The target is the molecular chaperone GrpE from Gammaproteobacteria, possibly just one domain of it: MQPQTKQEIKVPKMYLTILNHLYEIERKVGDLDEFKKITRNIEKIKNAFLLEDGNEISYEDPMGQKFDETRLDLEAHIVGTNTENLEVIDVVKPIIRVKNQLLGRSYVVQRGIVSVESK

The starting design is a 92-residue minibinder: GSDGFDRFLRERPRPDPNNPNRLLVYLDPDPDDYASLPVYDLETGRFLISSDDDGPPLYWELDPESYDPETDILTFYIYDPDGNELAILIID

This is the structural model for those sequences.
Amino acid sequence: MQPQTKQEIKVPKMYLTILNHLYEIERKVGDLDEFKKITRNIEKIKNAFLLEDGNEISYEDPMGQKFDETRLDLEAHIVGTNTENLEVIDVVKPIIRVKNQLLGRSYVVQRGIVSVESK
Amino acid sequence: GSDGFDRFLRERPRPDPNNPNRLLVYLDPDPDDYASLPVYDLETGRFLISSDDDGPPLYWELDPESYDPETDILTFYIYDPDGNELAILIID
């Protein structure tokens, strides 16, 4: 079944900027046990992001995930010379994804920028 | 316009170090502020992105005629592999 009209998804660049900074704060806070309560506030802010059309937008942390060239949601920089069994070992930027609740589809609007290394 | 789009194609994409048939495309020419988008596939001349974990890749097309470098608003048309237009993604 084809939709009659095209769905428009407007993503303000400011939302990408804010989500990237929020990710950085979450990573720094998560490294320090004394700041665990702040993680709950970060998660609430993260979950409050909705686009004008009601679609959700959020970041995802790819740390520890496997990488191969089928991953279109990551930009990977290989550490070392071995290209087998690559795993994410450092995250420069998270994946940012828009989720369409009605269609159950998602769209990557920022690829995660990562370093990968053979395990 | 078309001239602004030609400049976009020359300045934003960078070679994918992991796949010589692909270019990485950035939303902002300044690498300190950039958010990267799907890859540009040199064999098909189309942008590729994953939408779902198990689904086939989707195709994006940036509209060269509507691109204005003064505003840098990016309008992508998103297609499934069969060519059906699914959505319009506007990054403002």

The binder's last strand pairs with the target's strand around Q7 to V11. Other parts of the binder meet the target from S106 to I113 and from E69 to I78. All structures and effects described here come from computation, and none has been checked by experiment. Mutations are always in the binder, and each step is compared with the parent, the best design up to that point.

Step 1 is P38Y, at a strand proline that only grazes target R111. Predicted binding is much weaker, and the mutation is dropped. The variant cannot be placed on the target with confidence, so contacts give no explanation, though a bulky ring may fit poorly here.

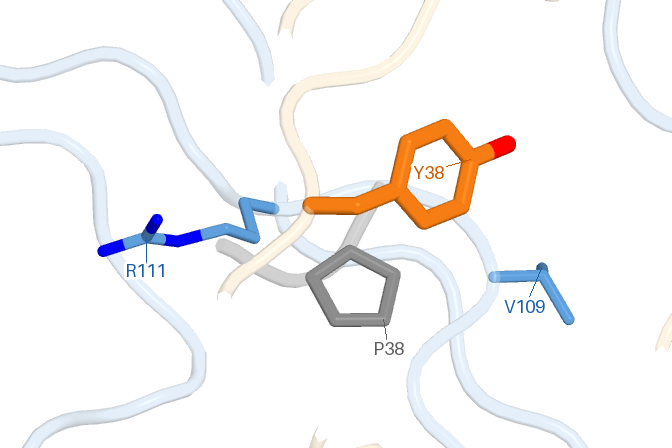
P38Y near target V109 and R111, with the old side chain in gray, the new one in orange and target residues in blue. Each close-up shows one of several predicted models, with close polar atoms joined by dashes; the description keeps to bonds found in a majority of the models.

Step 2 combines two loop mutations, L42P and S51A. L42 has no lasting target contact, and S51 brushes target R97, R105 and S106. The pair is computed to be unfavorable and is discarded. No reliable pose emerges. Proline could distort its loop, but this step cannot separate the two effects.

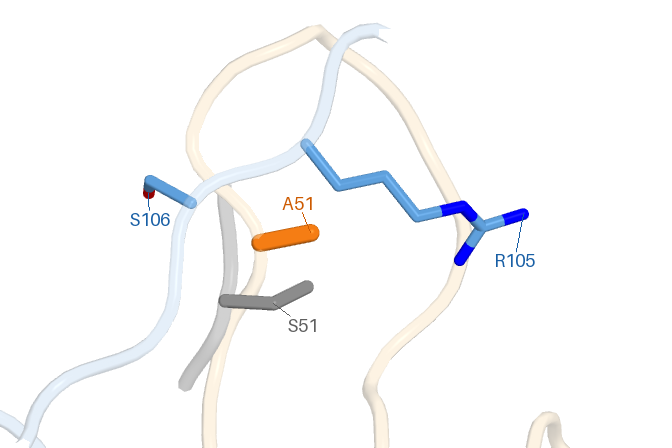
S51A beside target R105 and S106.

In step 3, V25I changes a residue at the fringe of target R111, and A87S one lightly touching target Q7, I9 and Y107. The modelled interaction is about the same, so the parent stays. S87 hydrogen-bonds to target Y107 and I25 makes no stable contact. Losses elsewhere, including a backbone bond from binder D92 to target K13, may offset the new bond.

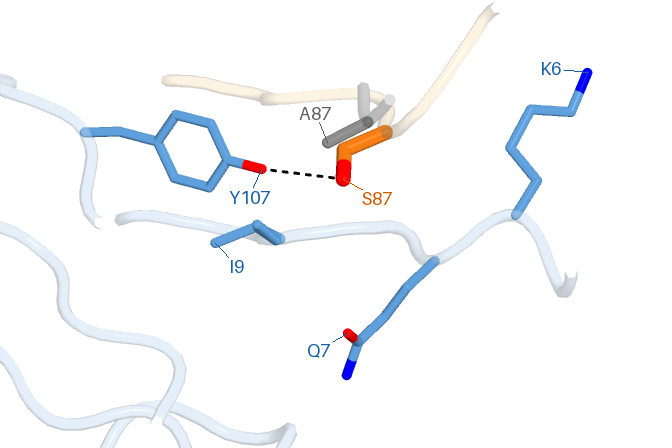
A87S among target K6, Q7, I9 and Y107.

Step 4 makes W60E and L86N at strand positions with only marginal contacts, W60 to target V108 and L86 to target Q7, R105 and Y107. Predicted binding is far weaker, and neither is kept. The pose is uncertain. Replacing two hydrophobic strand residues with polar ones may undermine the binder's own packing.

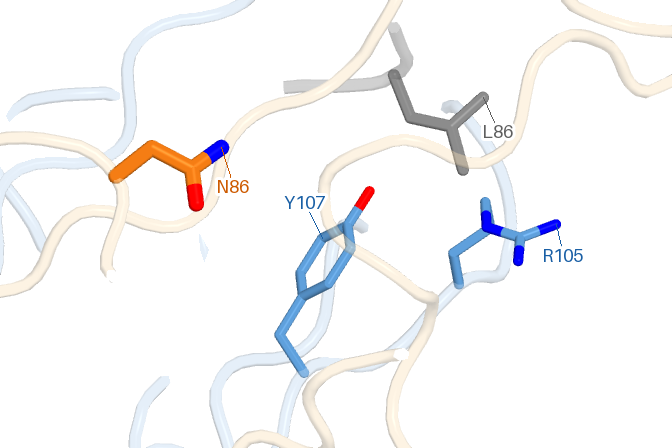
L86N, overlaid on the parent's pose, near target R105 and Y107.

Step 5 brings V39Y, L58E and L89I. V39 skims target L72 and R111, L58 rests against target Y107, and L89 against target I9 and V109. The modelled interaction gets much weaker, and the set is dropped. There is no trustworthy pose to inspect. A charge in place of the leucine beside Y107 is one plausible cause, and added bulk at 39 is another.

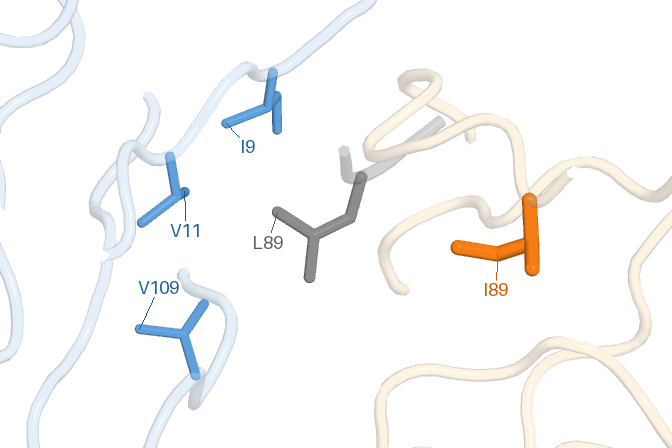
L89I, overlaid on the parent's pose, with target I9, V11 and V109.

Step 6 pairs D53P with D92Y. D53 has no regular partner on the target, while the terminal D92 forms backbone hydrogen bonds with target V11 and K13. Predicted binding is stronger, and both mutations are carried forward. Y92 keeps those bonds and lies against target K10, V11 and P12, while P53 makes no stable contact. The ring probably helps by covering nonpolar surface at the end of the paired strands, although it is not tested alone.

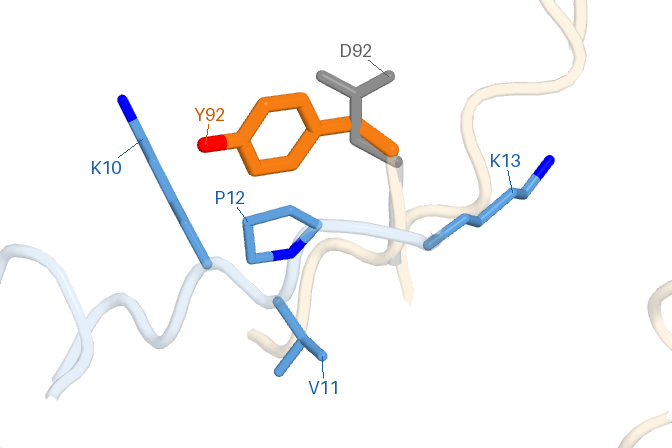
D92Y with target K10, V11, P12 and K13.

Step 7 is S50A, in a loop where the serine touches target L72. The mutation is computed to be favorable and joins the parent. A50 contacts target L72, D73 and V108 and makes a backbone hydrogen bond with V108. Nearby, binder L48 reaches target L72 and binder S51 bonds to the backbone of target S106. A small nonpolar side chain seems to let the loop settle between the target's leucine and valine without burying a hydroxyl.

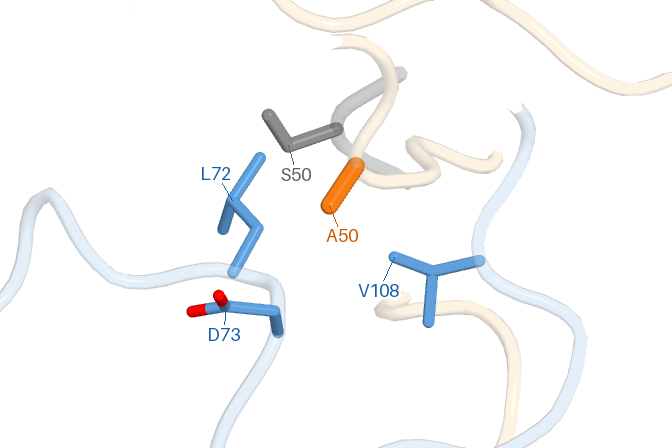
S50A with target L72, D73 and V108.

Step 8 introduces N18F and L48F. N18 hydrogen-bonds to the backbone of target A76 and touches target I78, and L48 leans on target L72. Predicted binding is weaker, so the parent is retained. F18 contacts target F67, A76 and I78 but cannot make the side-chain hydrogen bond, and F48 still meets L72. Binder A50 loses its backbone bond to target V108, and binder R22 its bond to target E69. The rings may gain packing at the expense of these polar anchors.

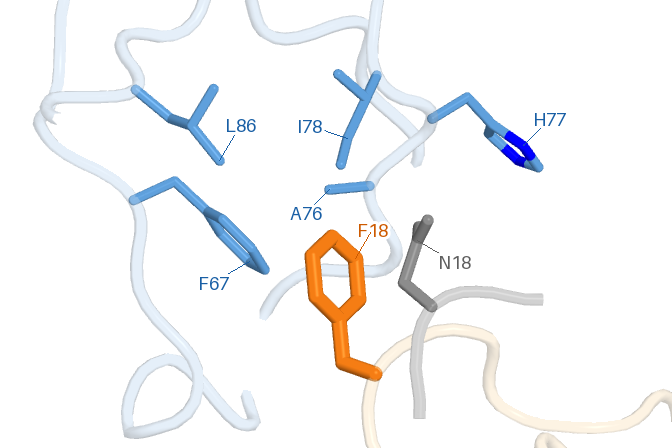
N18F with target F67, A76, H77 and I78.

In step 9 the mutations are P13L, at a position with no steady target contact, and L24S, where leucine sits against target E75. The modelled interaction gets stronger, and this variant becomes the parent. L13 stays off the target, while S24 hydrogen-bonds to target R111. Binder D16 gains a salt bridge to R111, and binder P17 meets target E75 and H77. Serine plausibly suits this charged patch better than leucine, but P13L could also contribute by repositioning the neighboring loop.

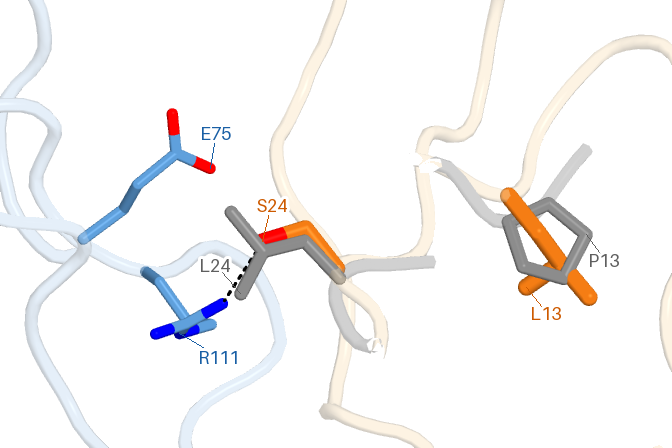
L24S and P13L, with target E75 and R111.

Step 10 tries Y34K and L48I, whose original side chains pack against target I113 and L72, respectively. Predicted binding hardly changes, and neither is adopted. K34 only grazes target K93 and I113, and I48 barely reaches L72. The original packing at these positions appears to be dispensable.

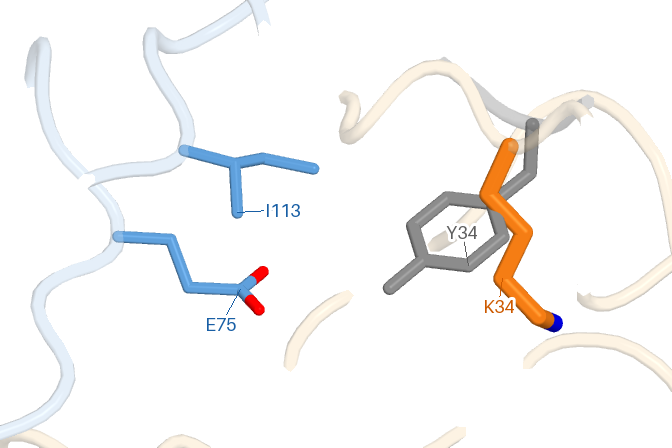
Y34K with target E75 and I113.

Step 11 is D52P, replacing an aspartate that hydrogen-bonds to target S106, including its backbone. This is computed to be unfavorable and is not kept. P52 scarcely touches S106, binder A50 loses its bond and packing with target V108, and binder L48 leaves target L72. Proline has neither a polar side chain nor a backbone NH, and its rigidity probably pulls the loop out of position.

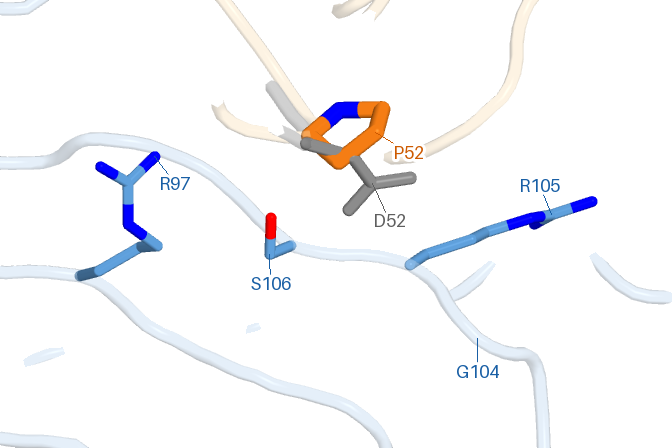
D52P with target R97, G104, R105 and S106.

Step 12 groups G4A, P38M and E61D. Of the old residues, only P38 touches the target, lightly, at R111. The modelled interaction is essentially unchanged, and the parent stands. M38 has the same faint contact, and A4 and D61 have no stable ones. Position 38 thus tolerates flexible methionine, suggesting that the problem in step 1 is tyrosine's shape more than the loss of proline.

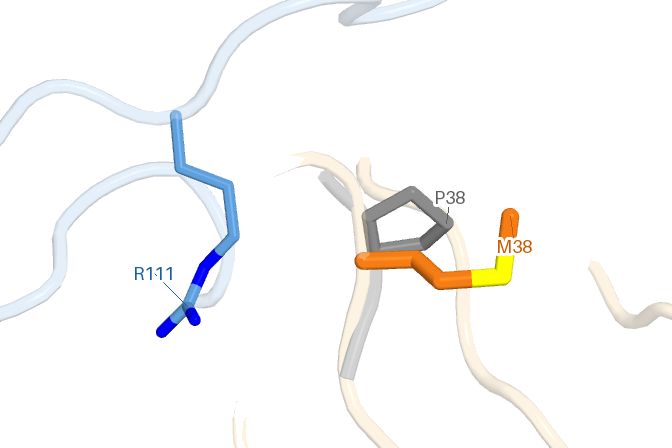
P38M beside target R111.

Step 13 takes P38M again, with W60V and A87I. In this parent P38 brushes target R111, W60 has no lasting target contact, and A87 touches target Q7 and Y107. Predicted binding is stronger, and all three are carried forward. I87 packs against target I9 and Y107, while M38 and V60 add no direct contact. Binder N84 gains a backbone bond with target T5, extending the strand pairing. Better nonpolar filling at 87 is a reasonable explanation, but W60V might act indirectly.

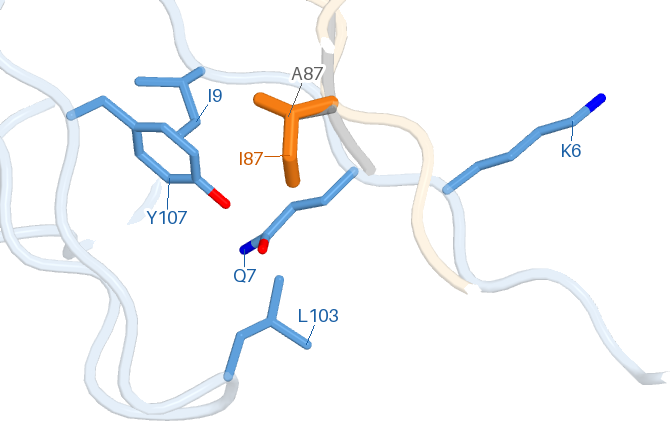
A87I among target K6, Q7, I9, L103 and Y107.

Step 14 makes R22I and G83Q. R22 hydrogen-bonds to the backbone of target E69, and G83 just reaches target Q4. The computed effect is neutral, leaving the parent in place. I22 gives up the bond and only grazes target R111. Q83 contacts target L103 and binder D52 forms a salt bridge with target R105, so gains and losses may cancel.

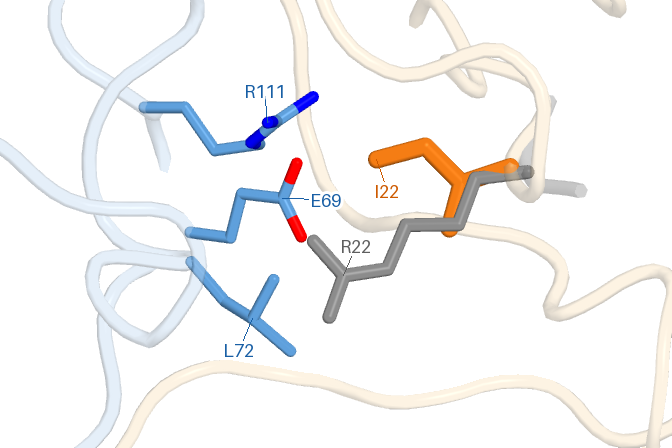
R22I with target E69, L72 and R111.

Step 15 has two conservative mutations, L48I next to target L72 and I91V next to target K13. Predicted binding stays about level, and neither is retained. Both new residues keep the same partners, so the exact aliphatic shape seems to matter little.

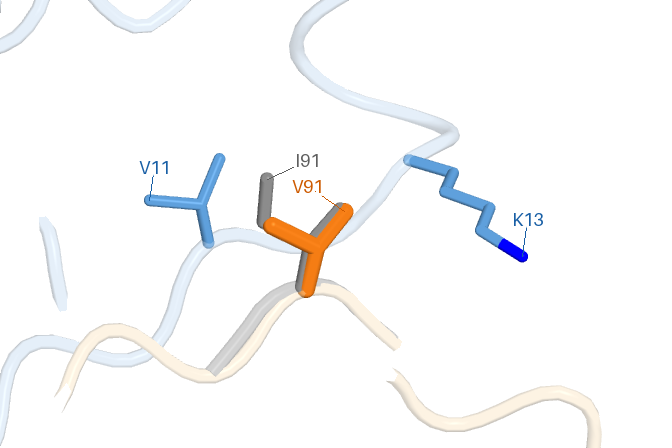
I91V near target V11 and K13.

Step 16 combines A50R and I88L. A50 touches target L72, D73 and V108 and bonds to the backbone of V108. I88 touches target E8 and pairs through its backbone with target Q7 and I9. The modelled interaction gets weaker, and the pair is dropped. Both positions keep their contacts and L88 adds target K6, though binder N84 loses its bond to target T5. The contacts leave the cause unclear: arginine may crowd its site, or leucine may support the strand less well.

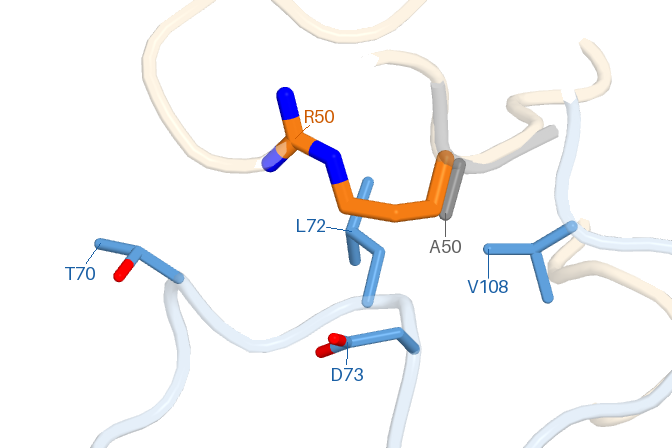
A50R with target T70, L72, D73 and V108.

Step 17 applies S51A and I87D. S51 hydrogen-bonds to target R97 and S106, and I87 lies against target I9 and Y107. There is no clear change in predicted binding, so the parent remains. A51 keeps the backbone bond to R97 and touches Y107. D87 retains its packing partners, hydrogen-bonds to target Q7 and Y107, and forms a salt bridge with target R105. These bonds may just repay the cost of partly burying a charge. The tolerance of S51A here also points toward L42P as the problem in step 2.

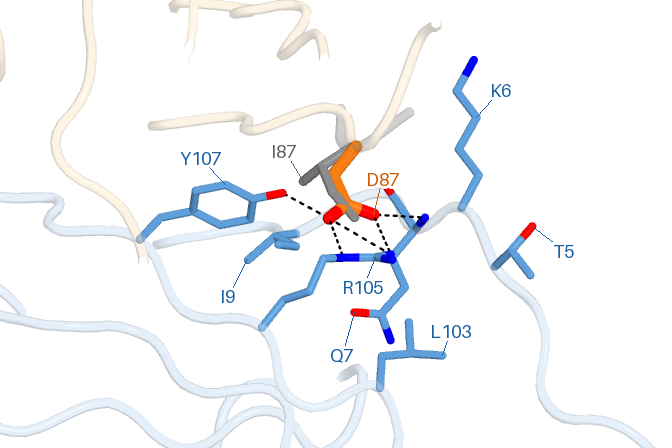
I87D with target Q7, I9, R105 and Y107.

Step 18 is L89M, at the leucine packed against target I9 and V109. The mutation is computed to be neutral and is not adopted. M89 keeps both contacts and also reaches target Y107, apparently doing much the same hydrophobic job.

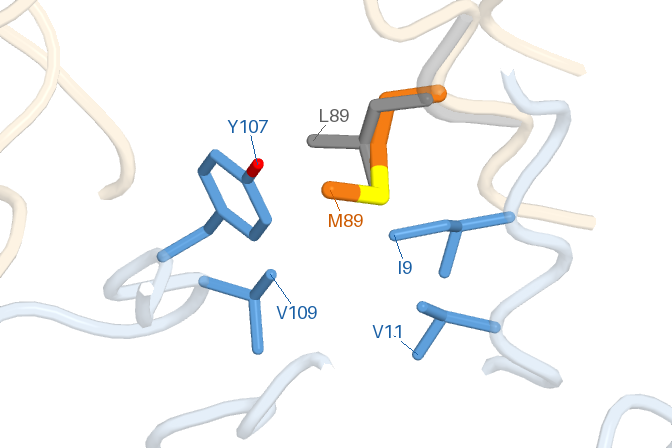
L89M with target I9, V11, Y107 and V109.

Step 19 pairs N19H with L89V. N19 lightly touches target E69, and L89 sits against target I9 and V109. The modelled interaction is again similar, and the parent is kept. H19 remains peripheral, and V89 only grazes I9. Since both methionine and valine are tolerated at 89, L89I is an unlikely main cause of the loss in step 5.

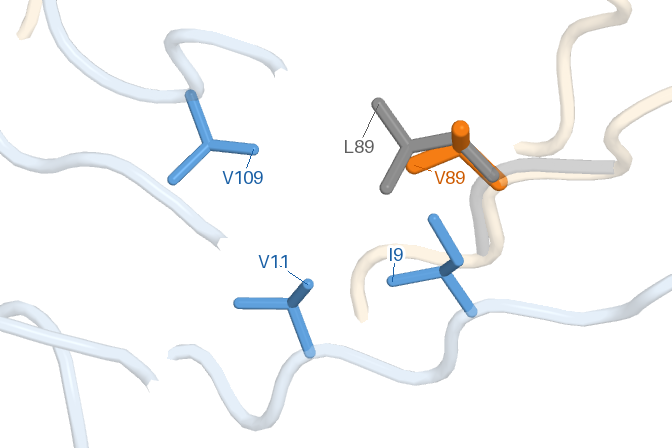
L89V with target I9, V11 and V109.

The best design is the one from step 13, carrying P13L, L24S, P38M, S50A, D53P, W60V, A87I and D92Y. Its predicted binding is much stronger than that of the start, and its interface is modelled with confidence.

Its sequence is: GSDGFDRFLRERLRPDPNNPNRLSVYLDPDPDDYASLMVYDLETGRFLIASDPDGPPLYVELDPESYDPETDILTFYIYDPDGNELIILIIY

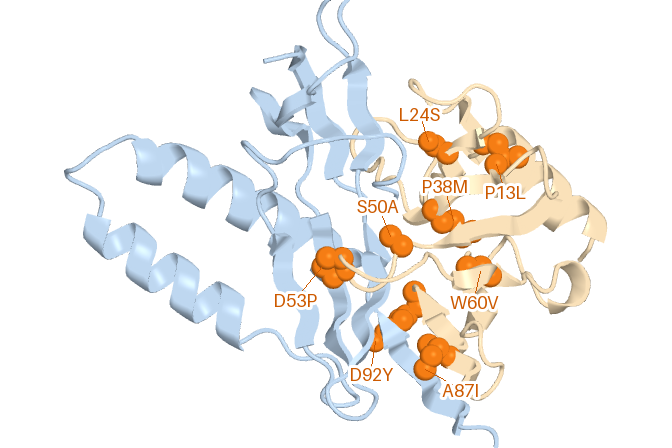
The final complex, with the target in pale blue, the binder in pale orange and side chains that differ from the start as orange spheres.

Against this target, the predictions favor a binder strand, here residues 84 to 92, whose backbone pairs with target T5 to V11. An aromatic residue at binder 92 covers target K10 to P12. Isoleucine suits binder 87, beside target I9 and Y107, although aspartate with polar partners appears comparable. Binder 89 and 91 accept more than one nonpolar side chain.

The predictions also favor a closely seated loop, with alanine at binder 50 against target L72 and V108 and a hydrogen-bonding residue at binder 52 for target S106. Around target E75, A76 and R111, the preferred binder residues are polar: D16, N18 and S24. Of the retained mutations, only S50A is supported by a step of its own.

The clearest mutations to avoid are tyrosine at binder 38 and proline at binder 52. Evidence from combined mutations also argues for caution with polar replacements at binder 58, 60 and 86, aromatic rings at 18, 39 and 48, proline at 42, and arginine at 50 together with leucine at 88.